Client: Which surface does my nanobody cover on its target, an NADH:ubiquinone oxidoreductase 30 kDa subunit domain-containing protein from Desulfovibrionaceae?

Target: MIENQIDVTLESLVGEVSKMKSDGQRMVTFSCTTIGDGQADIIYHFDKNEVLTNLRLTVDMDKPVPSISGVYFAALLIENEIQDQFDIKFDGLVLDFGRKLYLDDEVTIIPMCNNTKAMKPKK

Starting nanobody: QLQLVESGGGLVQAGGSLRLSCTASGSVYLMGWFRQGPGKEREFVASILISNGRTYYVDSVKGRFTISRDNAKNTLYLQMNSLKSEDTAVYYCAAIFLSGDRYTDHWGKGTRVTVSS

Predicted starting complex, target first:
């Protein structure tokens, strides 16, 4: 399995994700890891033909992140999960459940966001 | 397998109505409609959460469009009333599917809606 990583910015994120979609990349998941000083890494994982491509975004946790849910519809589930766990806001999110997605007894969700030992919610 | 089949597009006069349909197979979690107008990016229109039937709409279509689903037929509908020229677009059915233990999104091929004045 070949793995590539590309560093992206808030300004380039949606453009790079759009390139992934046009290239026929499959969105695998994304992860969020706190890295200290109020910052987090959000890593968007894609694959095609056994090649992994990761887009790494380092952000201040108090800055809104552009949503990719308009490009990959299923991303809305993971973005809502990250909002709930880390208080990171996603700008332009096509559906914001406001924490109701995981609290609705009639909804069954398979967790999509990877937890790491550094992913504790901020108090 | 996981397929989305849209129908119901066409030419309609402003103020008219049109109903789009989309048939899906498999374990659908969330279904919705997006549209792409000439020279524009694809934009969200409406969605329905399958488990509880809760609906969501973009502001520009509230009160004019109604999303619904026939569970027996696995068919998603978009009733479009009071159509305007700015509603002219290719309309895409989209769904989030549960495939194994993963959520994936799939898109239909689109159906064209043209609203003439």
């Amino acid at each position: 399995m070949i793995e590539n990583q590309i560093d992206v910015t808030l300004e380039s994120l949606v453009g790079e994700v759009s390139k992934m979609k046009s290239d026929g990349q499959r969105m695998v998941t994304f992860s969020c890891t706190t890295i200290g000083d109020g910052q987090a890494d959000i890593i968007y994982h894609f694959d095609k033909n056994e090649v992994l491509t990761n887009l790494r975004l380092t952000v201040d946790m108090d800055k809104p992140v552009p949503s990719i849910s308009g490009v990959y519809f299923a991303a809305l589930l993971i973005e809502n999960e990250i909002q709930d766990q880390f208080d990171i806001k996603f700008d332009g999110l096509v559906l914001d459940f406001g924490r109701k997605l995981y609290l609705d007894d009639e909804v069954t969700i398979i967790p999509m966001c990877n937890n790491t030992k550094a992913m504790k919610p901020k108090k | 397998q996981l397929q989305l089949v849209e129908s119901g597009g066409g030419l309609v006069q402003a103020g008219g109505s049109l109903r789009l349909s989309c048939t899906a197979s498999g374990s659908v979690y969330l279904m919705g409609w997006f549209r792409q107008g000439p020279g524009k990016e694809r934009e969200f229109v409406a969605s329905i959460l399958i488990s509880n039937g809760r609906t969501y709409y973009v502001d520009s279509v509230k009160g004019r469009f109604t999303i619904s689903r026939d569970n027996a037929k696995n068919t998603l509908y978009l009733q479009m009333n009071s159509l305007k020229s700015e509603d002219t677009a290719v309309y895409y059915c989209a769904a989030i599917f549960l495939s194994g233990d993963r959520y994936t999104d799939h898109w239909g091929k689109g159906t064209r809606v043209t609203v003439s004045s």

Consultant: A largely hydrophobic patch around the target's helical F73, A74, L76 and L77, extending to loop residues L95 and F97 and the stretch from D104 to M112. Numbering is sequential along each chain, without an antibody scheme. Every structure and outcome here comes from computation rather than measurement.

Client: What does Y to D at position 29, in CDR1, do?

Consultant: It is expected to enhance affinity and is kept. Tyrosine lies against target L77 and V107, whereas aspartate only grazes T108 and I109. The benefit may arise elsewhere: although some packing is lost, binder L49 and S51 gain contacts, and binder R102 forms a salt bridge with target D47.

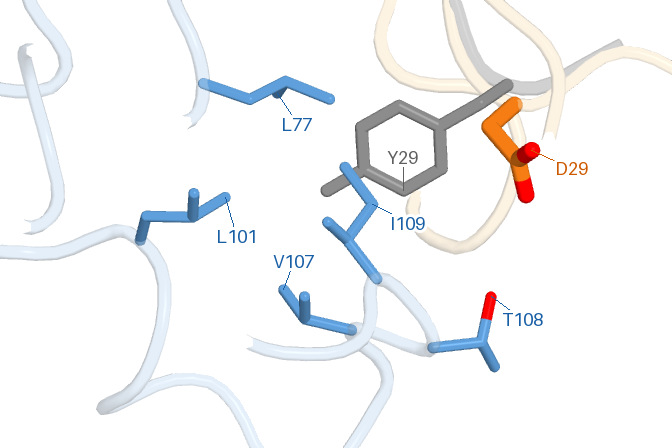
Y to D at position 29, with the old side chain gray, the new one orange and target residues, including L77, V107 and T108, blue. The close-ups each come from a single predicted structure, whose polar contacts are dashed; the text goes by what most predictions agree on, which may be fewer bonds.

Client: And L to R at position 49, S to R at position 51 and Y to A at position 103?

Consultant: Together they are expected to reduce affinity, so they are dropped. No reliable pose emerges. Alanine removes a ring that meets target L77, I109 and M112, while the arginines add bulk and charge to CDR2. Either change could hurt.

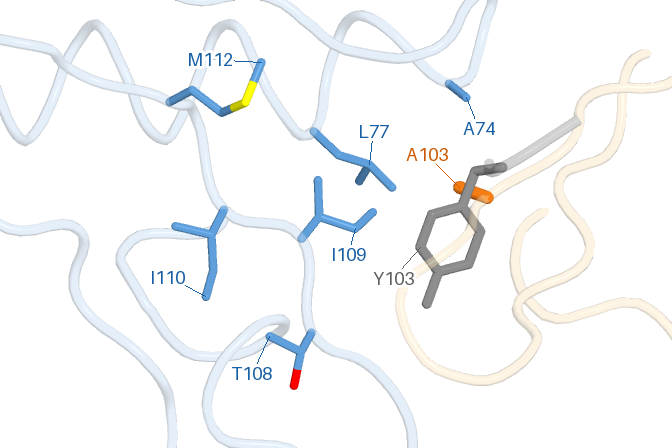
Y to A at position 103, with target L77, I109 and M112.

Client: What about L to F at position 30 with R to I at position 102, in CDR3?

Consultant: Predicted affinity rises, making this the best design so far. Binder F30 reaches target L77 as well as F73. Isoleucine gives up the salt bridge but rests against target R26, V28 and D47, plausibly relieving repulsion from R26. The pose also shifts, bringing CDR2 against target L101, so the credit cannot be divided.

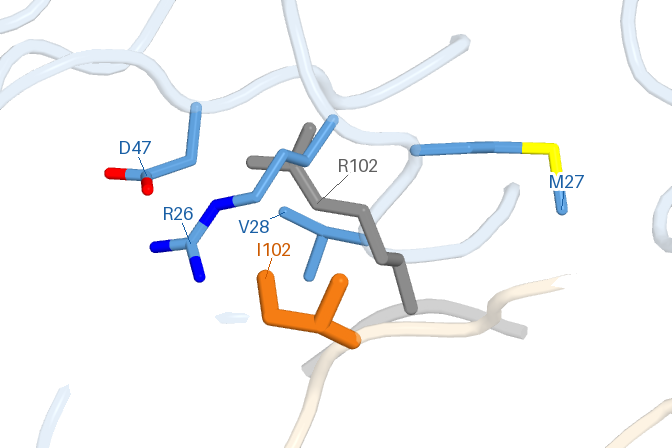
R to I at position 102 near target R26, V28 and D47, with the old binder overlaid on the new pose.

Client: How about N to W at position 52 with I to M at position 96?

Consultant: A large drop in affinity is expected, and neither is kept. Binder N52 hydrogen-bonds to the backbone of target L101, while I96, in CDR3, sits on the helical patch. The replacements may fit poorly, but the complex is too uncertain to show how.

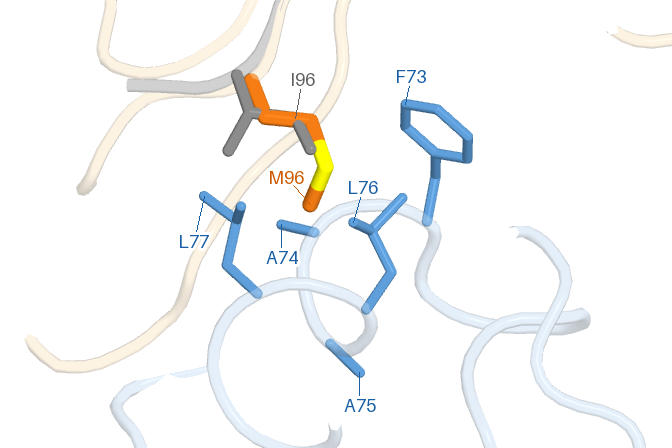
I to M at position 96, overlaid on the earlier pose, with target F73, A74, L76 and L77.

Client: What happens with F to T at position 30?

Consultant: This is expected to reduce affinity sharply, so phenylalanine stays. The nanobody cannot be placed reliably. Small, polar threonine probably cannot cover target F73 and L77 as the ring does.

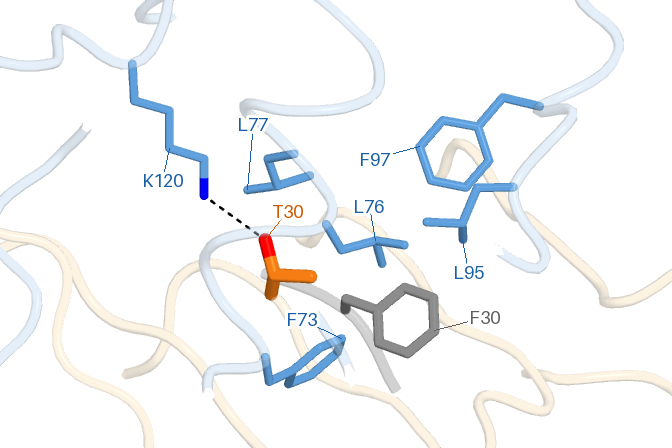
F to T at position 30, with target F73, L77 and L95.

Client: And Y to W at position 103?

Consultant: That mutation is expected to enhance affinity and carries forward. Both residues make a backbone-to-backbone hydrogen bond with target M27 and touch M27, T29 and I78. The larger ring may fill the site better, though the unchanged partners do not explain the gain.

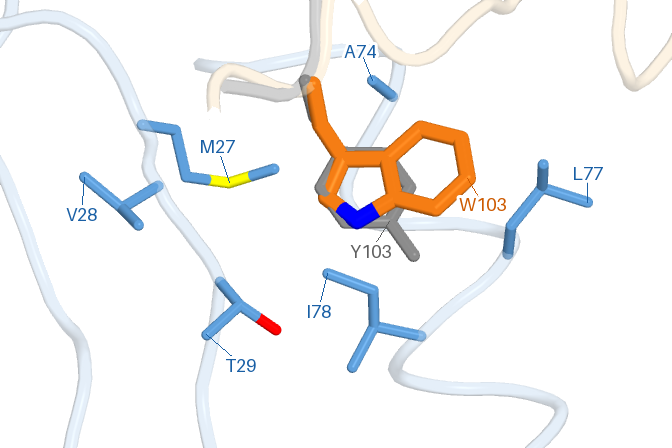
Y to W at position 103, with target M27, T29 and I78.

Client: What of R to V at position 54, Y to M at position 56 and I to F at position 102?

Consultant: Predicted affinity holds about steady, and the best design so far stands. Binder positions 54 and 56 lose hydrogen bonds to the target backbone and a salt bridge with target D104. New packing may compensate: valine meets target K100, methionine D96 and phenylalanine D47.

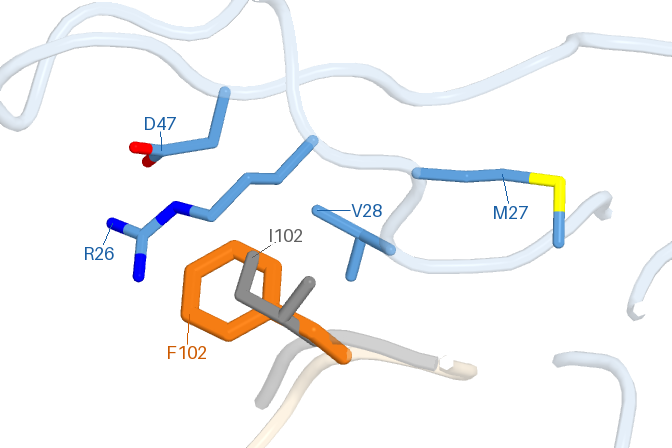
I to F at position 102, with target R26, V28 and D47.

Client: And I to Y at position 102 alone?

Consultant: Little change in affinity is expected, so isoleucine remains. Tyrosine adds hydrogen bonds to target R26 and D47, while binder W103 loses its packing against target M27. New hydrogen bonds must repay the cost of displacing water, which may leave no net gain.

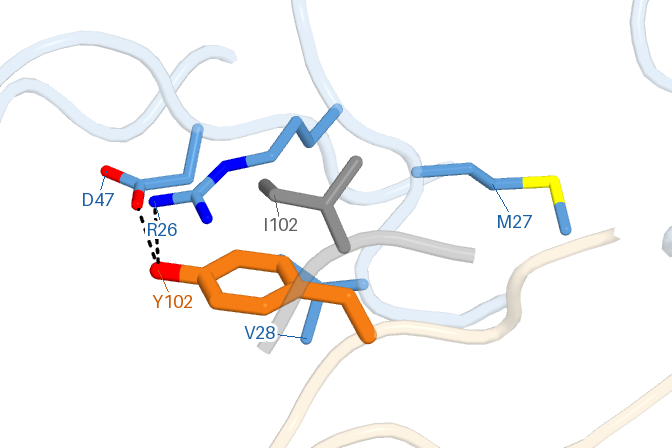
I to Y at position 102, with target R26, M27 and D47.

Client: What about Y to L at position 56, at the edge of CDR2?

Consultant: It leaves expected affinity much the same and is not adopted. Leucine gives up hydrogen bonds to the backbone of target K100 and L101, but keeps contact with F97 and adds L95. Hydrophobic contact seems sufficient here.

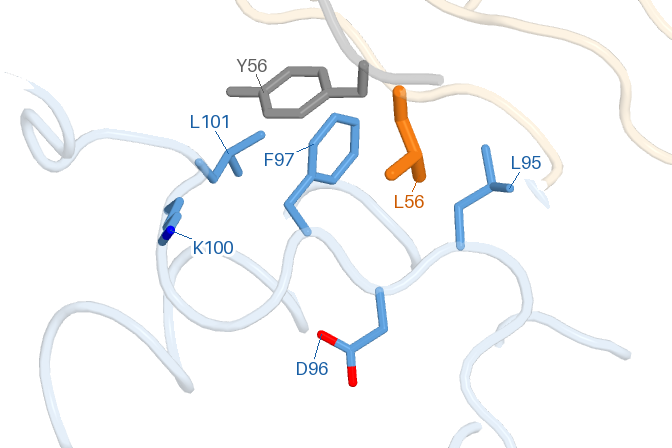
Y to L at position 56, with target L95, F97 and K100.

Client: How do L to I at position 49, D to G at position 101 and T to L at position 104 fare?

Consultant: They are expected to enhance affinity, and all three join the best design so far. Binder I49 keeps target L101 and trades Y102 for F97, perhaps because its branching suits that loop. The two CDR3 positions only skim the target before and after. No mutation can be credited separately.

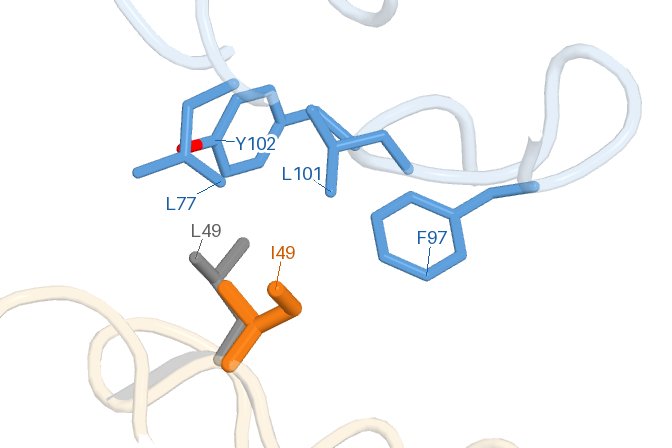
L to I at position 49, with target F97, L101 and Y102.

Client: And I to N at position 49 with I to F at position 96?

Consultant: Predicted affinity falls steeply, and both isoleucines stay. Without a dependable pose, I can only infer that asparagine is too polar for target F97 and L101, or that phenylalanine crowds the helical patch.

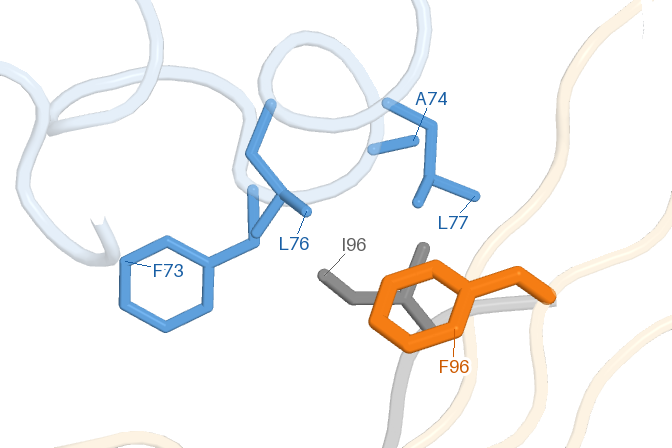
I to F at position 96, with target F73, A74, L76 and L77.

Client: What does I to V at position 96 do?

Consultant: It is expected to reduce affinity greatly and is discarded. Just one carbon smaller, valine keeps target F73 and A74 but loses L76 and L77. The pose shifts, and binder R54 and Y56 lose hydrogen bonds to target K100. Isoleucine's reach appears to seat the wider interface.

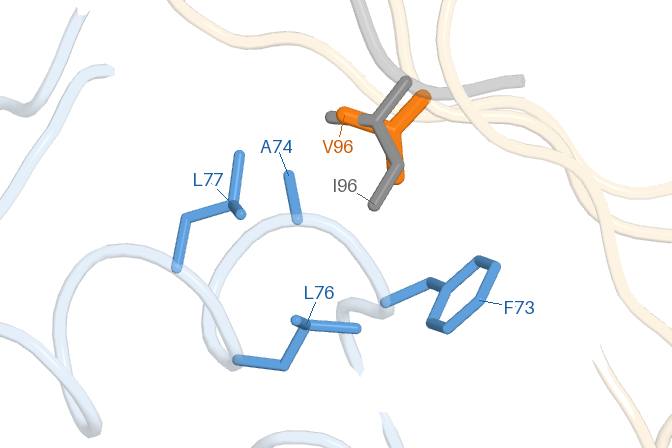
I to V at position 96, with target F73, A74, L76 and L77.

Client: How about Y to E at position 56, G to E at position 101 and W to Y at position 103?

Consultant: Lower affinity is predicted, so none carries forward. Binder E56 still touches target F97 but loses the hydrogen bond to K100, and binder E101 hardly engages. Restoring tyrosine reverses an earlier gain and loses target L77, which probably contributes.

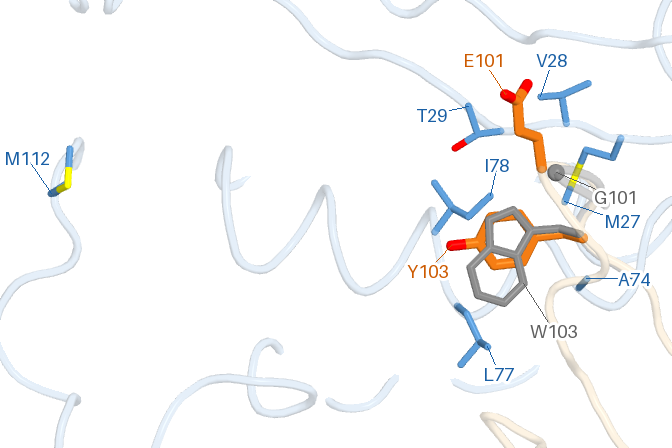
W to Y at position 103 and G to E at position 101, with target M27, V28, L77 and I78.

Client: And I to V at position 102?

Consultant: Affinity is expected to stay similar, and isoleucine is retained. Valine still meets target R26 and V28 and adds M27, while binder W103 loses target T29. This site seems far less demanding about shape than binder position 96.

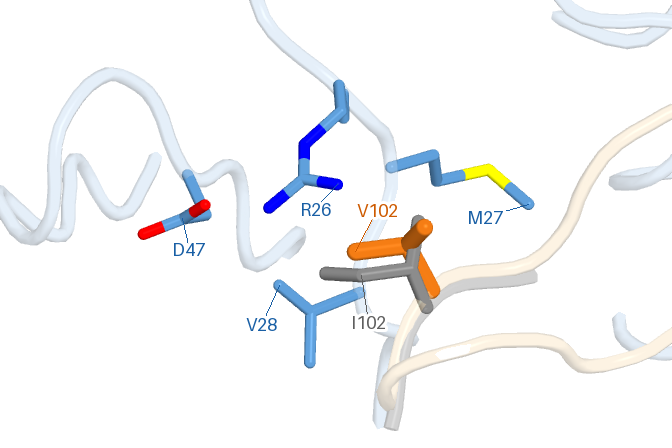
I to V at position 102, with target R26, M27 and V28.

Client: What about S to D at position 47, in the framework, with G to R at position 101?

Consultant: The pair is expected to reduce affinity substantially and is set aside. Serine only brushes target L95 and F97, whereas aspartate presses a charge against F73 and L95, probably at a cost. The arginine finds no stable partner. The pose moves too, parting binder F30 from target F73.

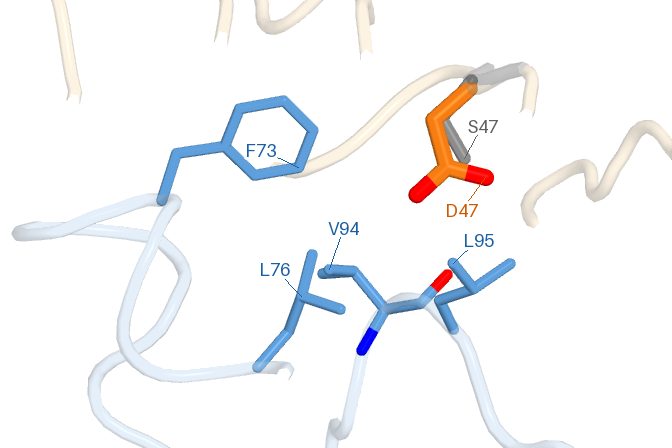
S to D at position 47 near target F73 and L95, with the old binder overlaid on the new pose.

Client: And Y to G at position 56, I to M at position 102 and D to K at position 105?

Consultant: Much weaker binding is predicted, so the best design so far is unchanged. Glycine removes the ring lying on target F97, methionine alters the contact with R26 and V28, and lesser or greater harm may come from reversing a charge beside F73. With the pose unresolved, the cause stays open.

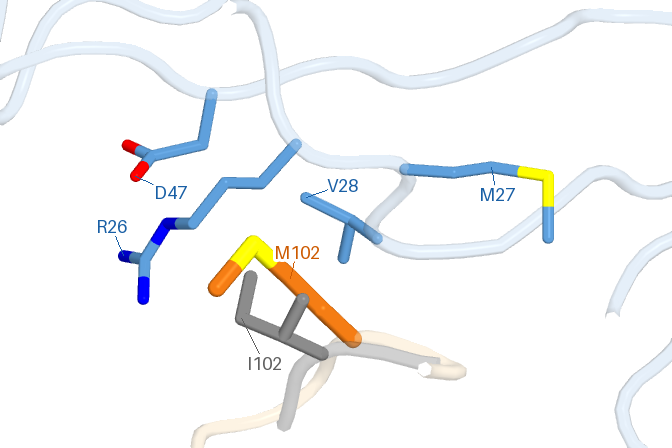
I to M at position 102, overlaid on the earlier pose, with target R26, V28 and D47.

Client: What follows from R to K at position 54, I to L at position 96 and W to L at position 103?

Consultant: A large loss of expected affinity rules them out. No trustworthy pose forms, although charge and hydrophobic character are preserved. Shape may matter: lysine might miss arginine's bonds to target K100 and L103, and the leucines might fit poorly around target L77.

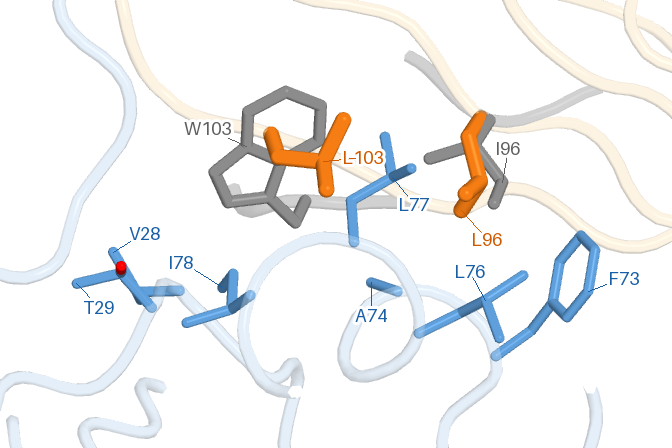
W to L at position 103 and I to L at position 96, with target T29, F73, L77 and I78.

Client: And S to L at position 51, Y to W at position 56 and L to N at position 104?

Consultant: Predicted affinity is essentially unchanged, and they are not kept. Tryptophan holds target F97 and exchanges the K100 hydrogen bond for packing against L101, apparently an even trade. Binder positions 51 and 104 make little contact either way.

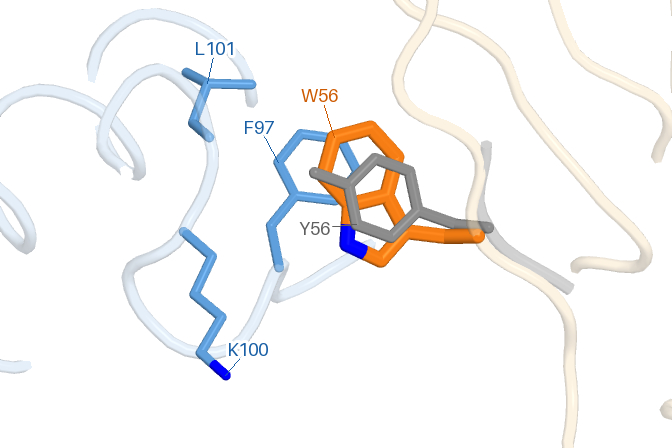
Y to W at position 56, with target F97, K100 and L101.

Client: Which design is best overall?

Consultant: The one carrying D29, F30, I49, G101, I102, W103 and L104. Its interface is confidently modelled, and its predicted affinity is far above that of the starting design.

Final nanobody: QLQLVESGGGLVQAGGSLRLSCTASGSVDFMGWFRQGPGKEREFVASIIISNGRTYYVDSVKGRFTISRDNAKNTLYLQMNSLKSEDTAVYYCAAIFLSGGIWLDHWGKGTRVTVSS

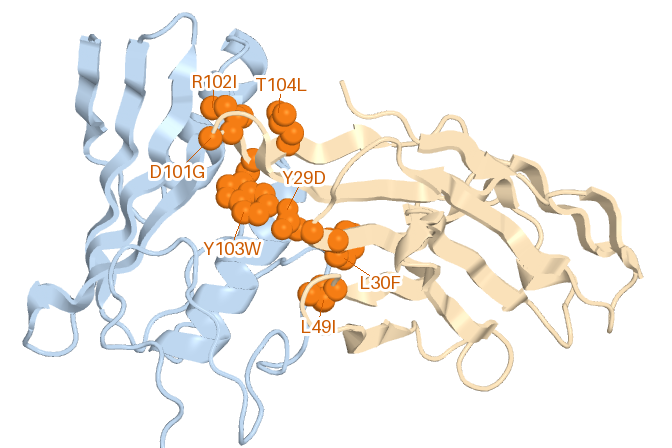
The final complex, with the target pale blue, the binder pale orange and side chains that differ from the start as orange spheres.

Client: So what does this target want from a binder?

Consultant: The predictions favor closely fitted hydrophobic cover around target F73 and L77: isoleucine at binder position 96, phenylalanine at 30 and tryptophan at 103, whose backbone also pairs with target M27. Binder F34, D105 and W107 complete the cover of F73.

Along the target loop from L95 to D104, the favored design uses hydrophobic binder F44 and I49, polar bonds from N52 and R54, and an aromatic at 56, where leucine also serves. Binder position 102 accepts several uncharged side chains beside target R26.

They disfavor shortening binder I96 or making position 30 small and polar. Less certainly, since those mutations come in combinations, they also argue against other shapes at 96, polar or charged residues at 49, and a charge at 47 against the hydrophobic patch.